The target is a DUF2190 domain-containing protein from Loktanella sp. 3ANDIMAR09, a family named for its unknown function; the chain studied may be only one domain of the protein.

Target sequence: MRTLVLTGTATAPVTERQLIGFNDAPAGADTPVKGVADMDASIGGDFPITAIGVVDLVSGGAIAAGAEVSSNAAARPVSGGAAPFGTALTATTGPDQRVRVLIR

The site combines strand residues V54, G66, E68, T87, A88 and L102 with loop residues M1, R2, A65, L89 and R104. It offers nonpolar surface beside positive charge from R2 and R104, with a further arginine, R100, nearby.

The binder is a nanobody of 113 residues, numbered sequentially along the chain shown, not by an antibody scheme.

Starting binder sequence: DVQLVESGGGLVQPGGSLRLSCAASESIISISDMAWYRQGPGEQRELVAVIFIEGDTYYADSVKGRFTISRDNAKNMVYLLMSNLRPEDTAVYYCNRLSGGPWGQGTQVTVSS

The predicted pose of the binder on its target:
Amino acid sequence: MRTLVLTGTATAPVTERQLIGFNDAPAGADTPVKGVADMDASIGGDFPITAIGVVDLVSGGAIAAGAEVSSNAAARPVSGGAAPFGTALTATTGPDQRVRVLIR
Amino acid sequence: DVQLVESGGGLVQPGGSLRLSCAASESIISISDMAWYRQGPGEQRELVAVIFIEGDTYYADSVKGRFTISRDNAKNMVYLLMSNLRPEDTAVYYCNRLSGGPWGQGTQVTVSS
């Protein structure tokens, strides 16, 4: 599996494992996702973003294995949506659960 | 309609091996990320292995090192070679595209002494 890690410069506070939009801030509900923050960052700080690869995330809801996922308002993966960023490789039964996601 | 037909399941003792096969009714194997899933009694269907269009593979942690996914694009076939089988591997196994689609009937694998 090929991986891609980009450098973002935070435009809002960033927490590790949050989905990141193309403005280098936590992604909004059903908005385009650049990748996943690999560390915390304050505004103006540089941080790594995994844009391609397999990442572990915290679910925003129930997700079936194989489902396409998008961001919710808390920058967490949920199934469905019009702007999917990846595919779930594991399942969850609700929010606040570990989910493994393929980003390509 | 694309149909996916799984075969090769059966009863096997712990430590044994099986090779599952998946036949597609159309030439979708070469243009899709293909996957094996399994579902045990009372459990959610879980992803077991993926073979990507590019040829790379991914395995669930529970099977890594024991299972091997492969494909034959000319024959429209996907395979799952399962080695060192454990009772926990008992399930109905399904093949499909990674992002879903119609499910076949699956093939039962039972690992029991």
């Amino acid at each position: 599996m090929r991986t891609l890690v980009l450098t973002g410069t935070a435009t809002a506070p960033v927490t590790e494992r949050q989905l990141i939009g193309f403005n280098d801030a936590p992604a909004g509900a059903d908005t385009p996702v650049k990748g996943v923050a690999d560390m915390d960052a304050s505004i103006g700080g540089d941080f790594p973003i995994t844009a391609i690869g397999v990442v572990d995330l915290v679910s925003g809801g129930a997700i079936a294995a194989g489902a396409e996922v998008s961001s919710n308002a808390a920058a967490r993966p949920v199934s469905g949506g019009a702007a999917p960023f990846g595919t779930a490789l594991t399942a969850t039964t609700g929010p606040d659960q570990r989910v493994r996601v393929l980003i390509r | 309609d694309v149909q996916l037909v799984e075969s090769g399941g059966g009863l096997v003792q712990p430590g044994g091996s099986l090779r599952l096969s998946c036949a597609a009714s159309e030439s979708i194997i070469s243009i899709s990320d293909m996957a094996w899933y399994r579902q045990g009694p009372g459990e959610q269907r879980e992803l077991v292995a993926v073979i990507f269009i590019e040829g790379d593979t991914y395995y669930a942690d529970s099977v890594k090192g024991r299972f091997t996914i492969s494909r034959d694009n000319a024959k429209n076939m996907v395979y799952l070679l399962m080695s060192n089988l454990r009772p926990e591997d008992t399930a109905v196994y399904y093949c499909n595209r990674l992002s879903g689609g119609p499910w076949g009937q699956g093939t039962q694998v039972t690992v029991s002494s």

In the starting model, binder D33 (CDR1) and E54 (CDR2) form salt bridges with target R104, and framework D61 forms one with R100. Binder F52 (CDR2) packs against M1 and L102, while Y58 (CDR2) packs against L89 and R100 and hydrogen-bonds to R100. Framework residues Y37 and L47 cover A65 and L89 respectively, and L98 (CDR3) lies against T87 and L89.

The structures, and every effect on binding described here, are outputs of computational prediction; none has been measured in a laboratory. Each variant is compared with the reference, meaning the best design so far.

## Trial 1: F52D and D56L

Both mutations fall in CDR2. In the reference, F52 packs against target M1 and L102, and D56 makes only slight contact with M1 and R2. With F52D and D56L together, this binder is predicted to bind the target much more loosely, so the reference is unchanged. The model finds no reliable placement for either new side chain. One likely factor is that D52 puts a charged group where an aromatic ring had met nonpolar M1 and L102, though the share due to D56L is unknown.

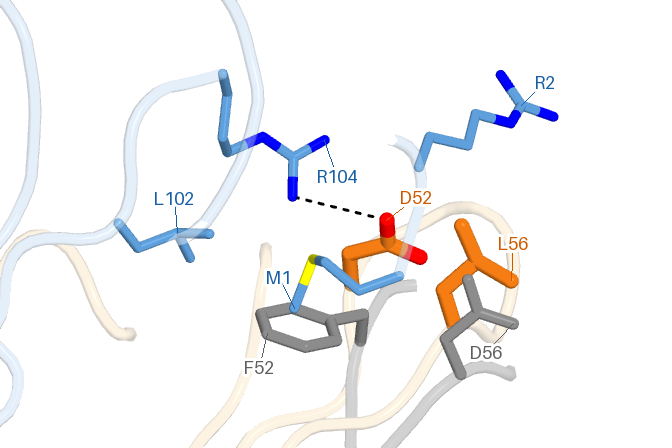
F52D and D56L near target M1, R2, L102 and R104, with the old side chains gray, the new ones orange and the target residues blue. Each close-up shows one of several predicted models, with close polar atoms joined by dashes; the text goes by what most predictions agree on, which may be fewer bonds.

## Trial 2: L98A and S99A

These mutations are neighbors in CDR3. L98 packs against target T87 and L89, and S99 lightly touches G66, E68 and T87. The L98A and S99A changes together seem, by prediction, to hurt badly, and the reference stands. Neither alanine is placed with confidence. Alanine at 98 offers much less nonpolar surface than leucine, which may weaken the packing on T87 and L89; the pair does not show what S99A does alone.

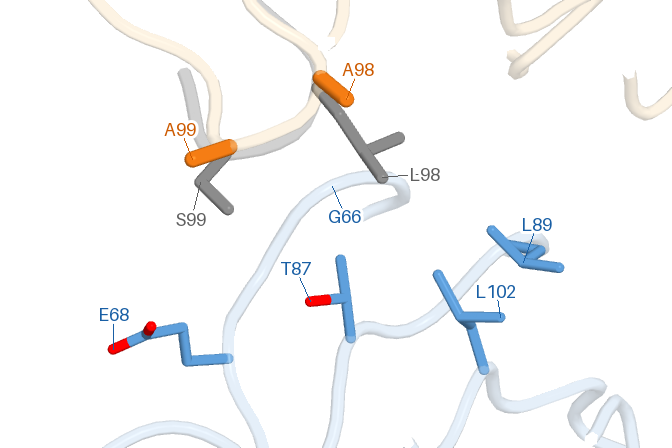
L98A and S99A laid onto the reference pose, with target G66, E68, T87, L89 and L102.

## Trial 3: F52V and S99A

This variant pairs a CDR2 mutation with a CDR3 one. F52 packs against target M1 and L102; S99 has only light contact with G66, E68 and T87. When introduced into this binder together, F52V and S99A are predicted to improve binding to the target greatly. The variant becomes the reference, and both mutations carry forward.

V52 now makes slight contact with M1, L102 and R104, while A99 packs against E68. Elsewhere, L47 gains A65, and E54 gains M1 and R2. In exchange, Y37 loses A65 and Y58 loses both its packing and its hydrogen bond with R100. The smaller V52 may let neighboring residues settle closer to the target, but the two mutations are not separated.

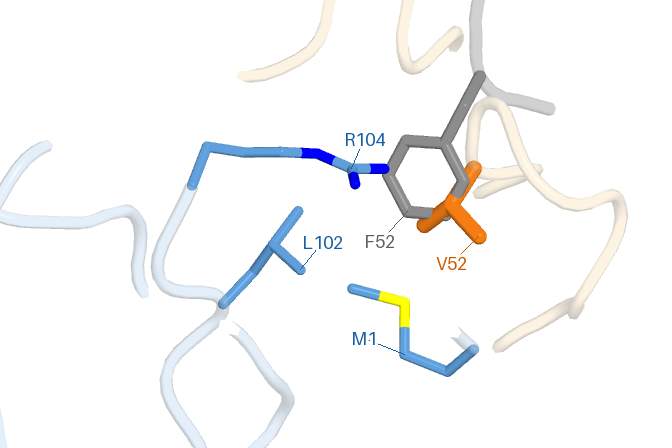
F52V near target M1, L102 and R104.

## Trial 4: D33Q and D56W

D33 in CDR1 holds a salt bridge with target R104. D56 in CDR2 now packs on M1, and its side chain hydrogen-bonds to the M1 backbone. Under D33Q and D56W, predicted affinity for the target goes down sharply, and the reference is kept. No dependable position emerges for Q33 or W56. Glutamine is neutral and cannot replace the salt bridge to R104, a probable contributor alongside the bulky change at 56.

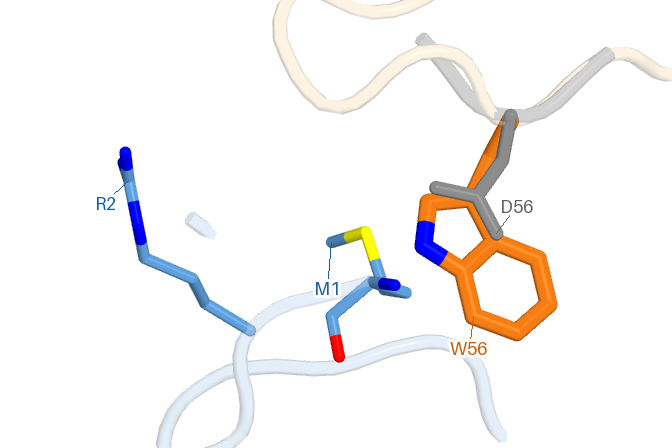
D56W laid onto the reference pose, beside target M1 and R2.

## Trial 5: V52P and D56V

Both mutations are in CDR2. V52 lightly touches target M1, L102 and R104; D56 packs on M1 and hydrogen-bonds to its backbone. Due to V52P and D56V, the modelled interaction is severely undermined, and neither mutation is retained. The binder sits differently on the target: P52 packs on L89, and V56 packs on A65 and L89, with a hydrogen bond between the backbones of V56 and L89. Valine's side chain cannot make the hydrogen bond that D56 gave M1, which may help explain the shift.

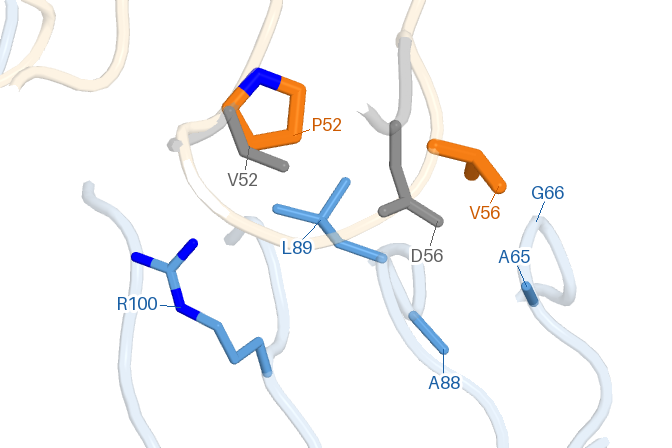
V52P and D56V in the new pose, with the old binder overlaid and target A65, G66, A88, L89 and R100 drawn.

## Trial 6: Y58Q and L98P

Y58 in CDR2 packs against target V54 and L89, and L98 in CDR3 packs against T87. Under Y58Q and L98P, the predicted affinity of this binder moves far downward, leaving the reference as it was. Neither replacement has a position that can be trusted. Glutamine is polar and lacks the aromatic ring that covered V54 and L89, a plausible part of the loss; L98P may add to it.

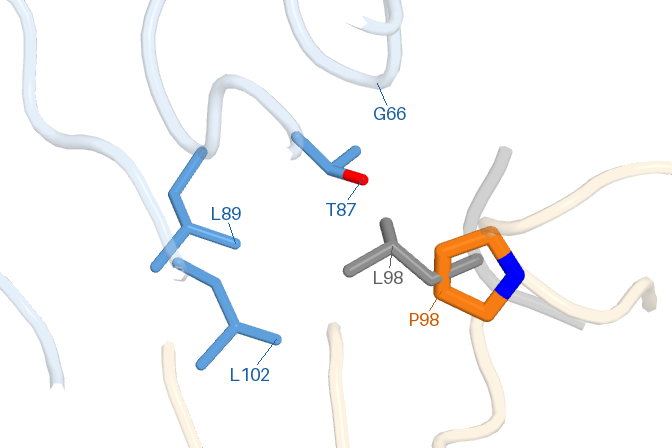
L98P laid onto the reference pose, with target G66, T87, L89 and L102.

## Trial 7: E54W and D56V

E54 in CDR2 packs on target M1 and R2 and forms a salt bridge with R104. Nearby, D56 packs on M1 and hydrogen-bonds to its backbone. With E54W and D56V, this binder is predicted to bind the target far more loosely, and the reference remains. The model gives no firm location for W54 or V56. Two acids are gone from a site rich in arginine, which probably matters, though the mutations cannot be ranked against each other.

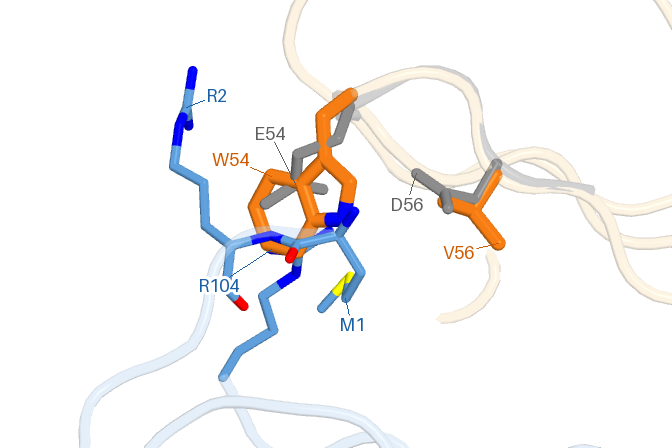
E54W and D56V laid onto the reference pose, with target M1, R2 and R104.

## Trial 8: D33Y and E54Q

D33 in CDR1 and E54 in CDR2 each form a salt bridge with target R104, and E54 also packs on M1 and R2. The D33Y and E54Q changes seem, in the model, to hurt greatly, so neither is adopted. Contacts for Y33 and Q54 remain unresolved. Both replacements are neutral, so neither can restore a salt bridge to R104, which is the likeliest common cause.

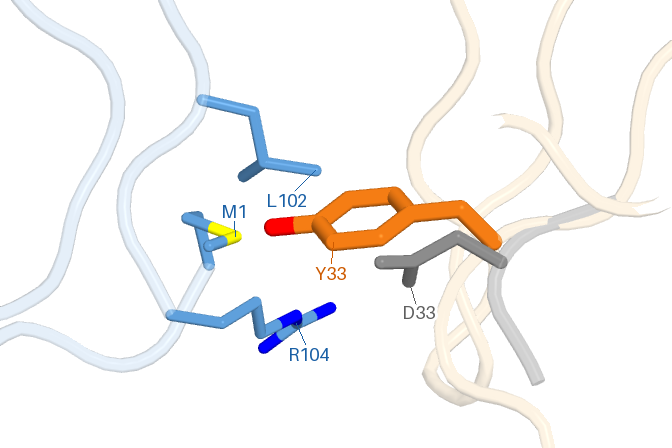
D33Y laid onto the reference pose, with target M1, L102 and R104.

## Trial 9: D33Y and A99P

D33Y returns with a different partner. D33 forms the salt bridge with target R104, and A99 in CDR3 packs on E68. When introduced together, D33Y and A99P are predicted to impair binding to the target severely, and the reference holds its place. Neither new residue is modelled with enough certainty to assign contacts. Loss of the negative charge facing R104 again offers a reasonable explanation, with the effect of P99 left open.

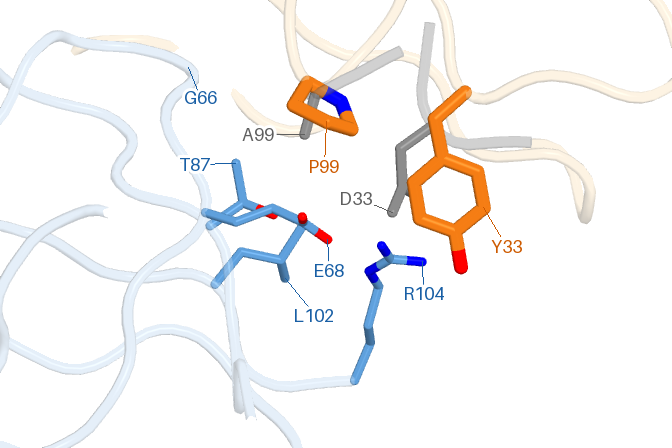
D33Y and A99P near target G66, E68, T87, L102 and R104.

## Trial 10: V52L and A99G

V52 in CDR2 makes light contact with target M1, L102 and R104, while A99 in CDR3 packs on E68. Under V52L and A99G, predicted affinity for the target goes down clearly, and the reference is not replaced. L52 packs on L102, but G99 only brushes G66 and T87. Elsewhere, L47 loses L89 and E54 loses R2. Glycine has no side chain to pack against E68, which may account for part of the decline; stronger packing at 52 does not compensate.

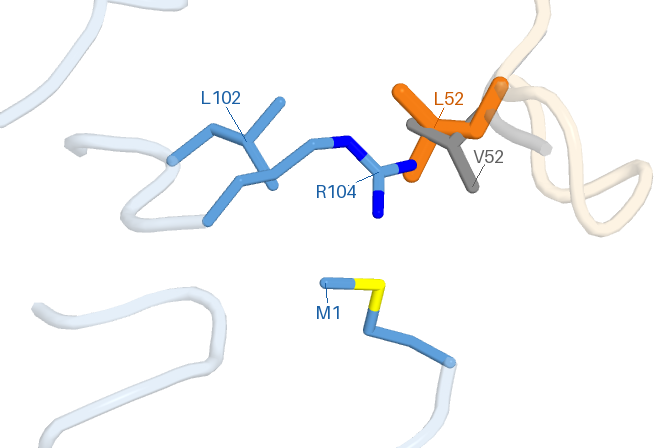
V52L near target M1, L102 and R104.

## Trial 11: I53T and E54V

These CDR2 mutations are adjacent. I53 has slight contact with target R104; E54 forms a salt bridge with R104 and packs on M1 and R2. Due to I53T and E54V, the predicted interaction is heavily undermined, and the reference persists. The new side chains cannot be placed reliably. V54 lacks the charge needed for the R104 salt bridge, a likely weakness, while the effect of T53 is not isolated.

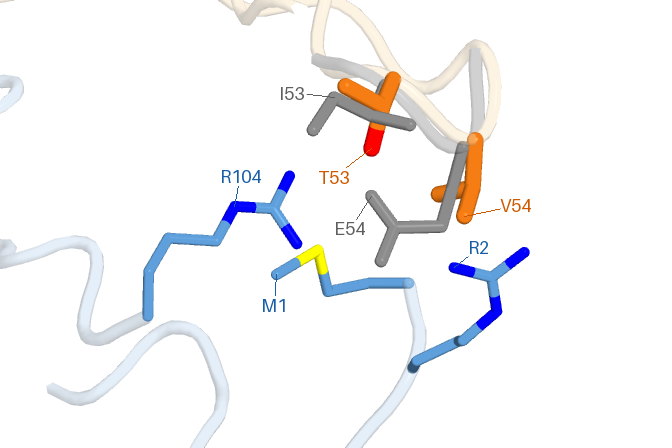
I53T and E54V laid onto the reference pose, with target M1, R2 and R104.

## Trial 12: D33H and V52Y

D33 in CDR1 forms a salt bridge with target R104, and V52 in CDR2 lightly touches M1, L102 and R104. Under D33H and V52Y, the predicted affinity of this binder drops steeply, so the next trial starts from the same reference. No well-supported contacts appear for H33 or Y52. Histidine carries no negative charge to pair with R104, which may be one reason; the larger Y52 could be another.

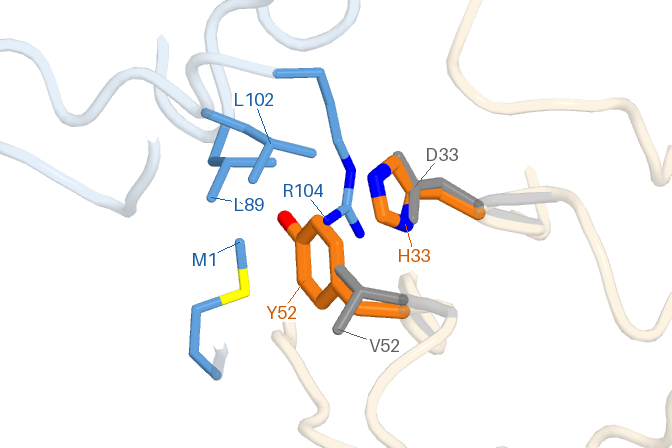
D33H and V52Y laid onto the reference pose, with target M1, L89, L102 and R104.

## Trial 13: I53K and D56E

Both mutations lie in CDR2. I53 slightly touches target R104; D56 packs on M1 and hydrogen-bonds to its backbone. With I53K and D56E, this binder is predicted to bind the target much more loosely, and both mutations are dropped. K53 packs on R104 with two positive charges close together, and E54 loses R2. E56 keeps both the packing and the hydrogen bond to M1, so charge repulsion at K53 is the more visible problem, though not proven to be the sole one.

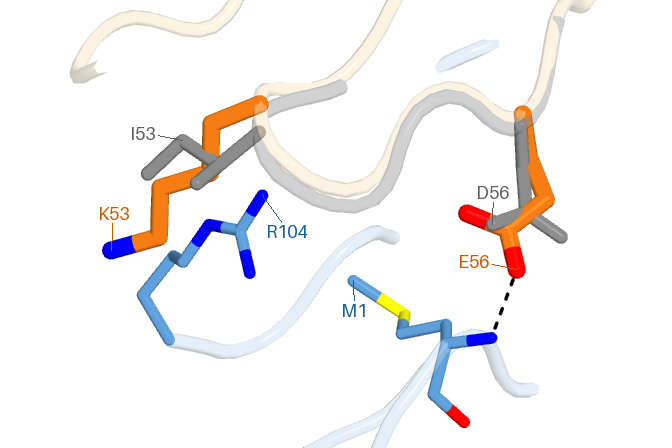
I53K and D56E near target M1 and R104.

## Trial 14: D56N and Y58V

D56 in CDR2 packs on target M1 and hydrogen-bonds to its backbone, while Y58 packs on V54 and L89. The D56N and Y58V changes seem, by prediction, to hurt substantially, and the reference continues. The positions of N56 and V58 are too uncertain to interpret. Valine is smaller than tyrosine and has no aromatic ring, so weaker cover over V54 and L89 is a fair inference.

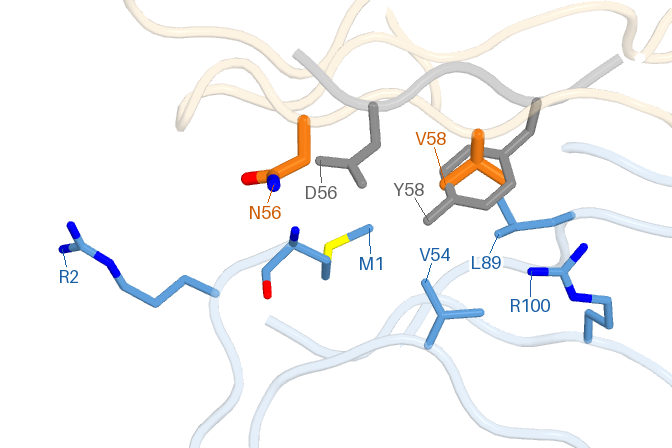
D56N and Y58V near target M1, R2, V54, L89 and R100.

## Trial 15: D56I and Y58P

The same CDR2 positions change again. D56 supplies packing and a backbone-directed hydrogen bond at target M1, and Y58 packs on V54 and L89. When introduced together, D56I and Y58P are predicted to impair binding to the target greatly, and the reference is retained. Neither residue settles into a credible contact. Isoleucine's side chain cannot hydrogen-bond to M1, which may contribute, as may the loss of the tyrosine ring.

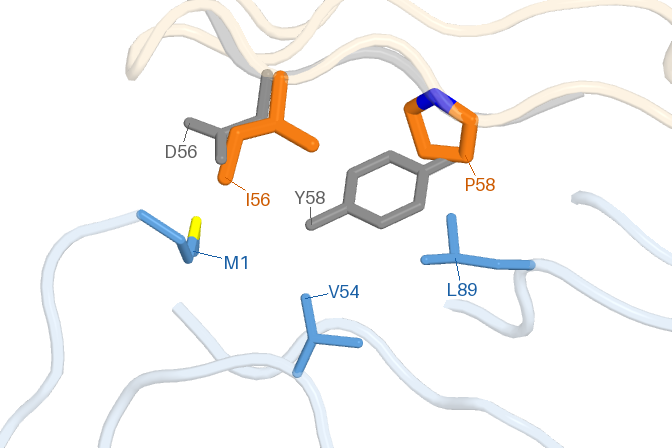
D56I and Y58P laid onto the reference pose, with target M1, V54 and L89.

## Trial 16: E54I and D56V

E54 in CDR2 forms a salt bridge with target R104 and packs on M1 and R2; D56 packs on M1 and hydrogen-bonds to its backbone. Under E54I and D56V, predicted affinity for the target falls a long way, and the reference survives. The model leaves I54 and V56 without a convincing arrangement. Both replacements are nonpolar, so they cannot supply the lost salt bridge or hydrogen bond, a probable source of the decline.

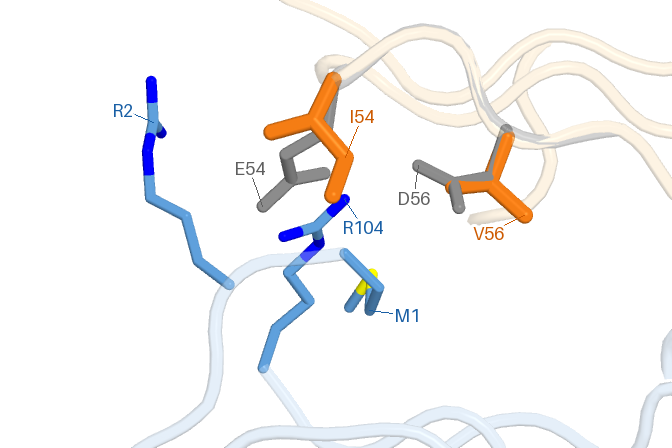
E54I and D56V laid onto the reference pose, with target M1, R2 and R104.

## Trial 17: I53E and G100K

I53 in CDR2 has slight contact with target R104, while G100 in CDR3 has no steady contact with the target. Due to I53E and G100K, the predicted interaction is reinforced by a clear margin. This variant becomes the reference, and both mutations carry forward. E53 forms a salt bridge with R2, and E54 gains a hydrogen bond to the R2 backbone. K100 still has no steady target contact. The new negative charge opposite R2 is the likeliest benefit, while the contacts do not reveal what G100K contributes.

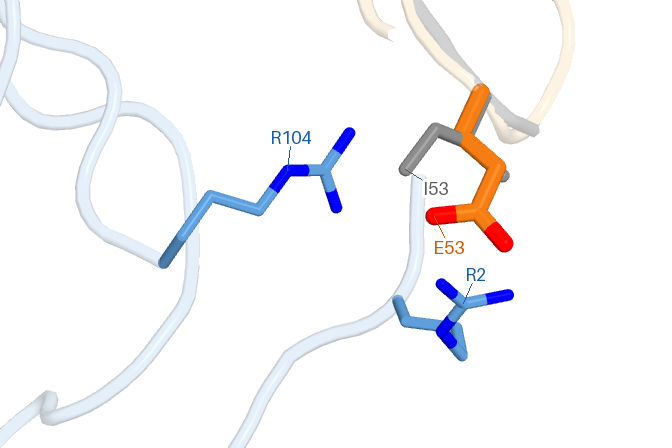
I53E near target R2 and R104.

## Trial 18: D33W and E53Y

D33 in CDR1 forms a salt bridge with target R104, and E53 in CDR2 forms one with R2. Under D33W and E53Y, the predicted affinity of this binder moves sharply downward, and the reference stays in place. W33 and Y53 have no dependable modelled contacts. Two neutral aromatic residues replace two acids, so the loss of both salt bridges plausibly explains the result.

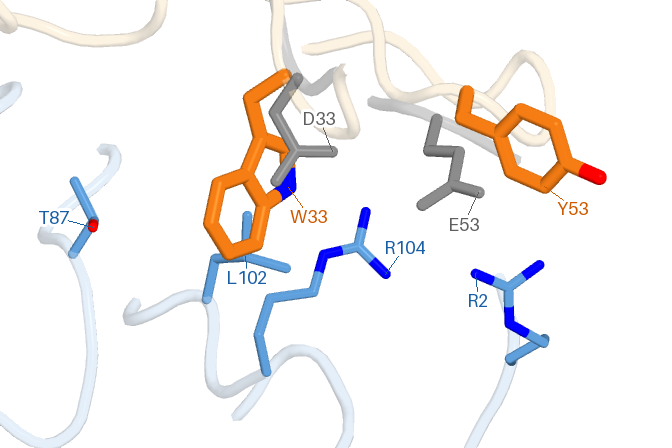
D33W and E53Y laid onto the reference pose, with target R2, T87, L102 and R104.

## The best design

The overall best is the variant from trial 17, carrying F52V, I53E, S99A and G100K. It is predicted to bind far better than the starting design, with moderate confidence in its modelled interface.

Final binder sequence: DVQLVESGGGLVQPGGSLRLSCAASESIISISDMAWYRQGPGEQRELVAVIVEEGDTYYADSVKGRFTISRDNAKNMVYLLMSNLRPEDTAVYYCNRLAKGPWGQGTQVTVSS

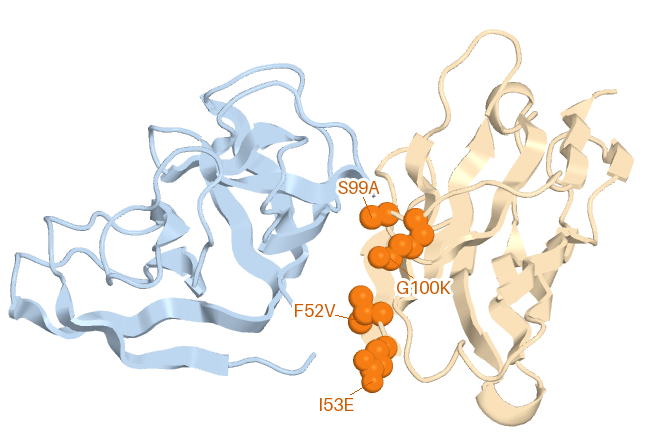
The whole final complex, with the target pale blue, the binder pale orange and the side chains that differ from the start shown as orange spheres.

## What this target wants from a binder

The predictions favor acids facing the target's arginines. D33 pairs with R104, E53 with R2, and E54 with both. Every tested replacement of D33 or E54 removes the negative charge and accompanies a large predicted loss, although always beside a second mutation. At 53, glutamate is the favored choice; lysine brings positive charge near R104 and is best avoided.

Position 56 favors aspartate, which packs on M1 and hydrogen-bonds to its backbone. Glutamate keeps those contacts, yet its one trial also includes I53K, so its own effect is unresolved. Nonpolar replacements at 56 do poorly in every combination tried.

Nonpolar cover matters too. Y58 packs on V54 and L89, L98 on T87, and L47 on A65 and L89. The replacements tried at 58 and 98 all fare badly in pairs; L47 is never varied. At 52, the predictions favor compact, nonpolar valine, while aspartate, proline, leucine and tyrosine all appear in losing pairs. At 99, alanine belongs to the best design, whereas glycine and proline accompany losses.

Acid is therefore useful opposite R2 and R104, not everywhere: F52D is part of a losing pair. K100 remains in the best design without a steady target contact, so it offers no clear rule.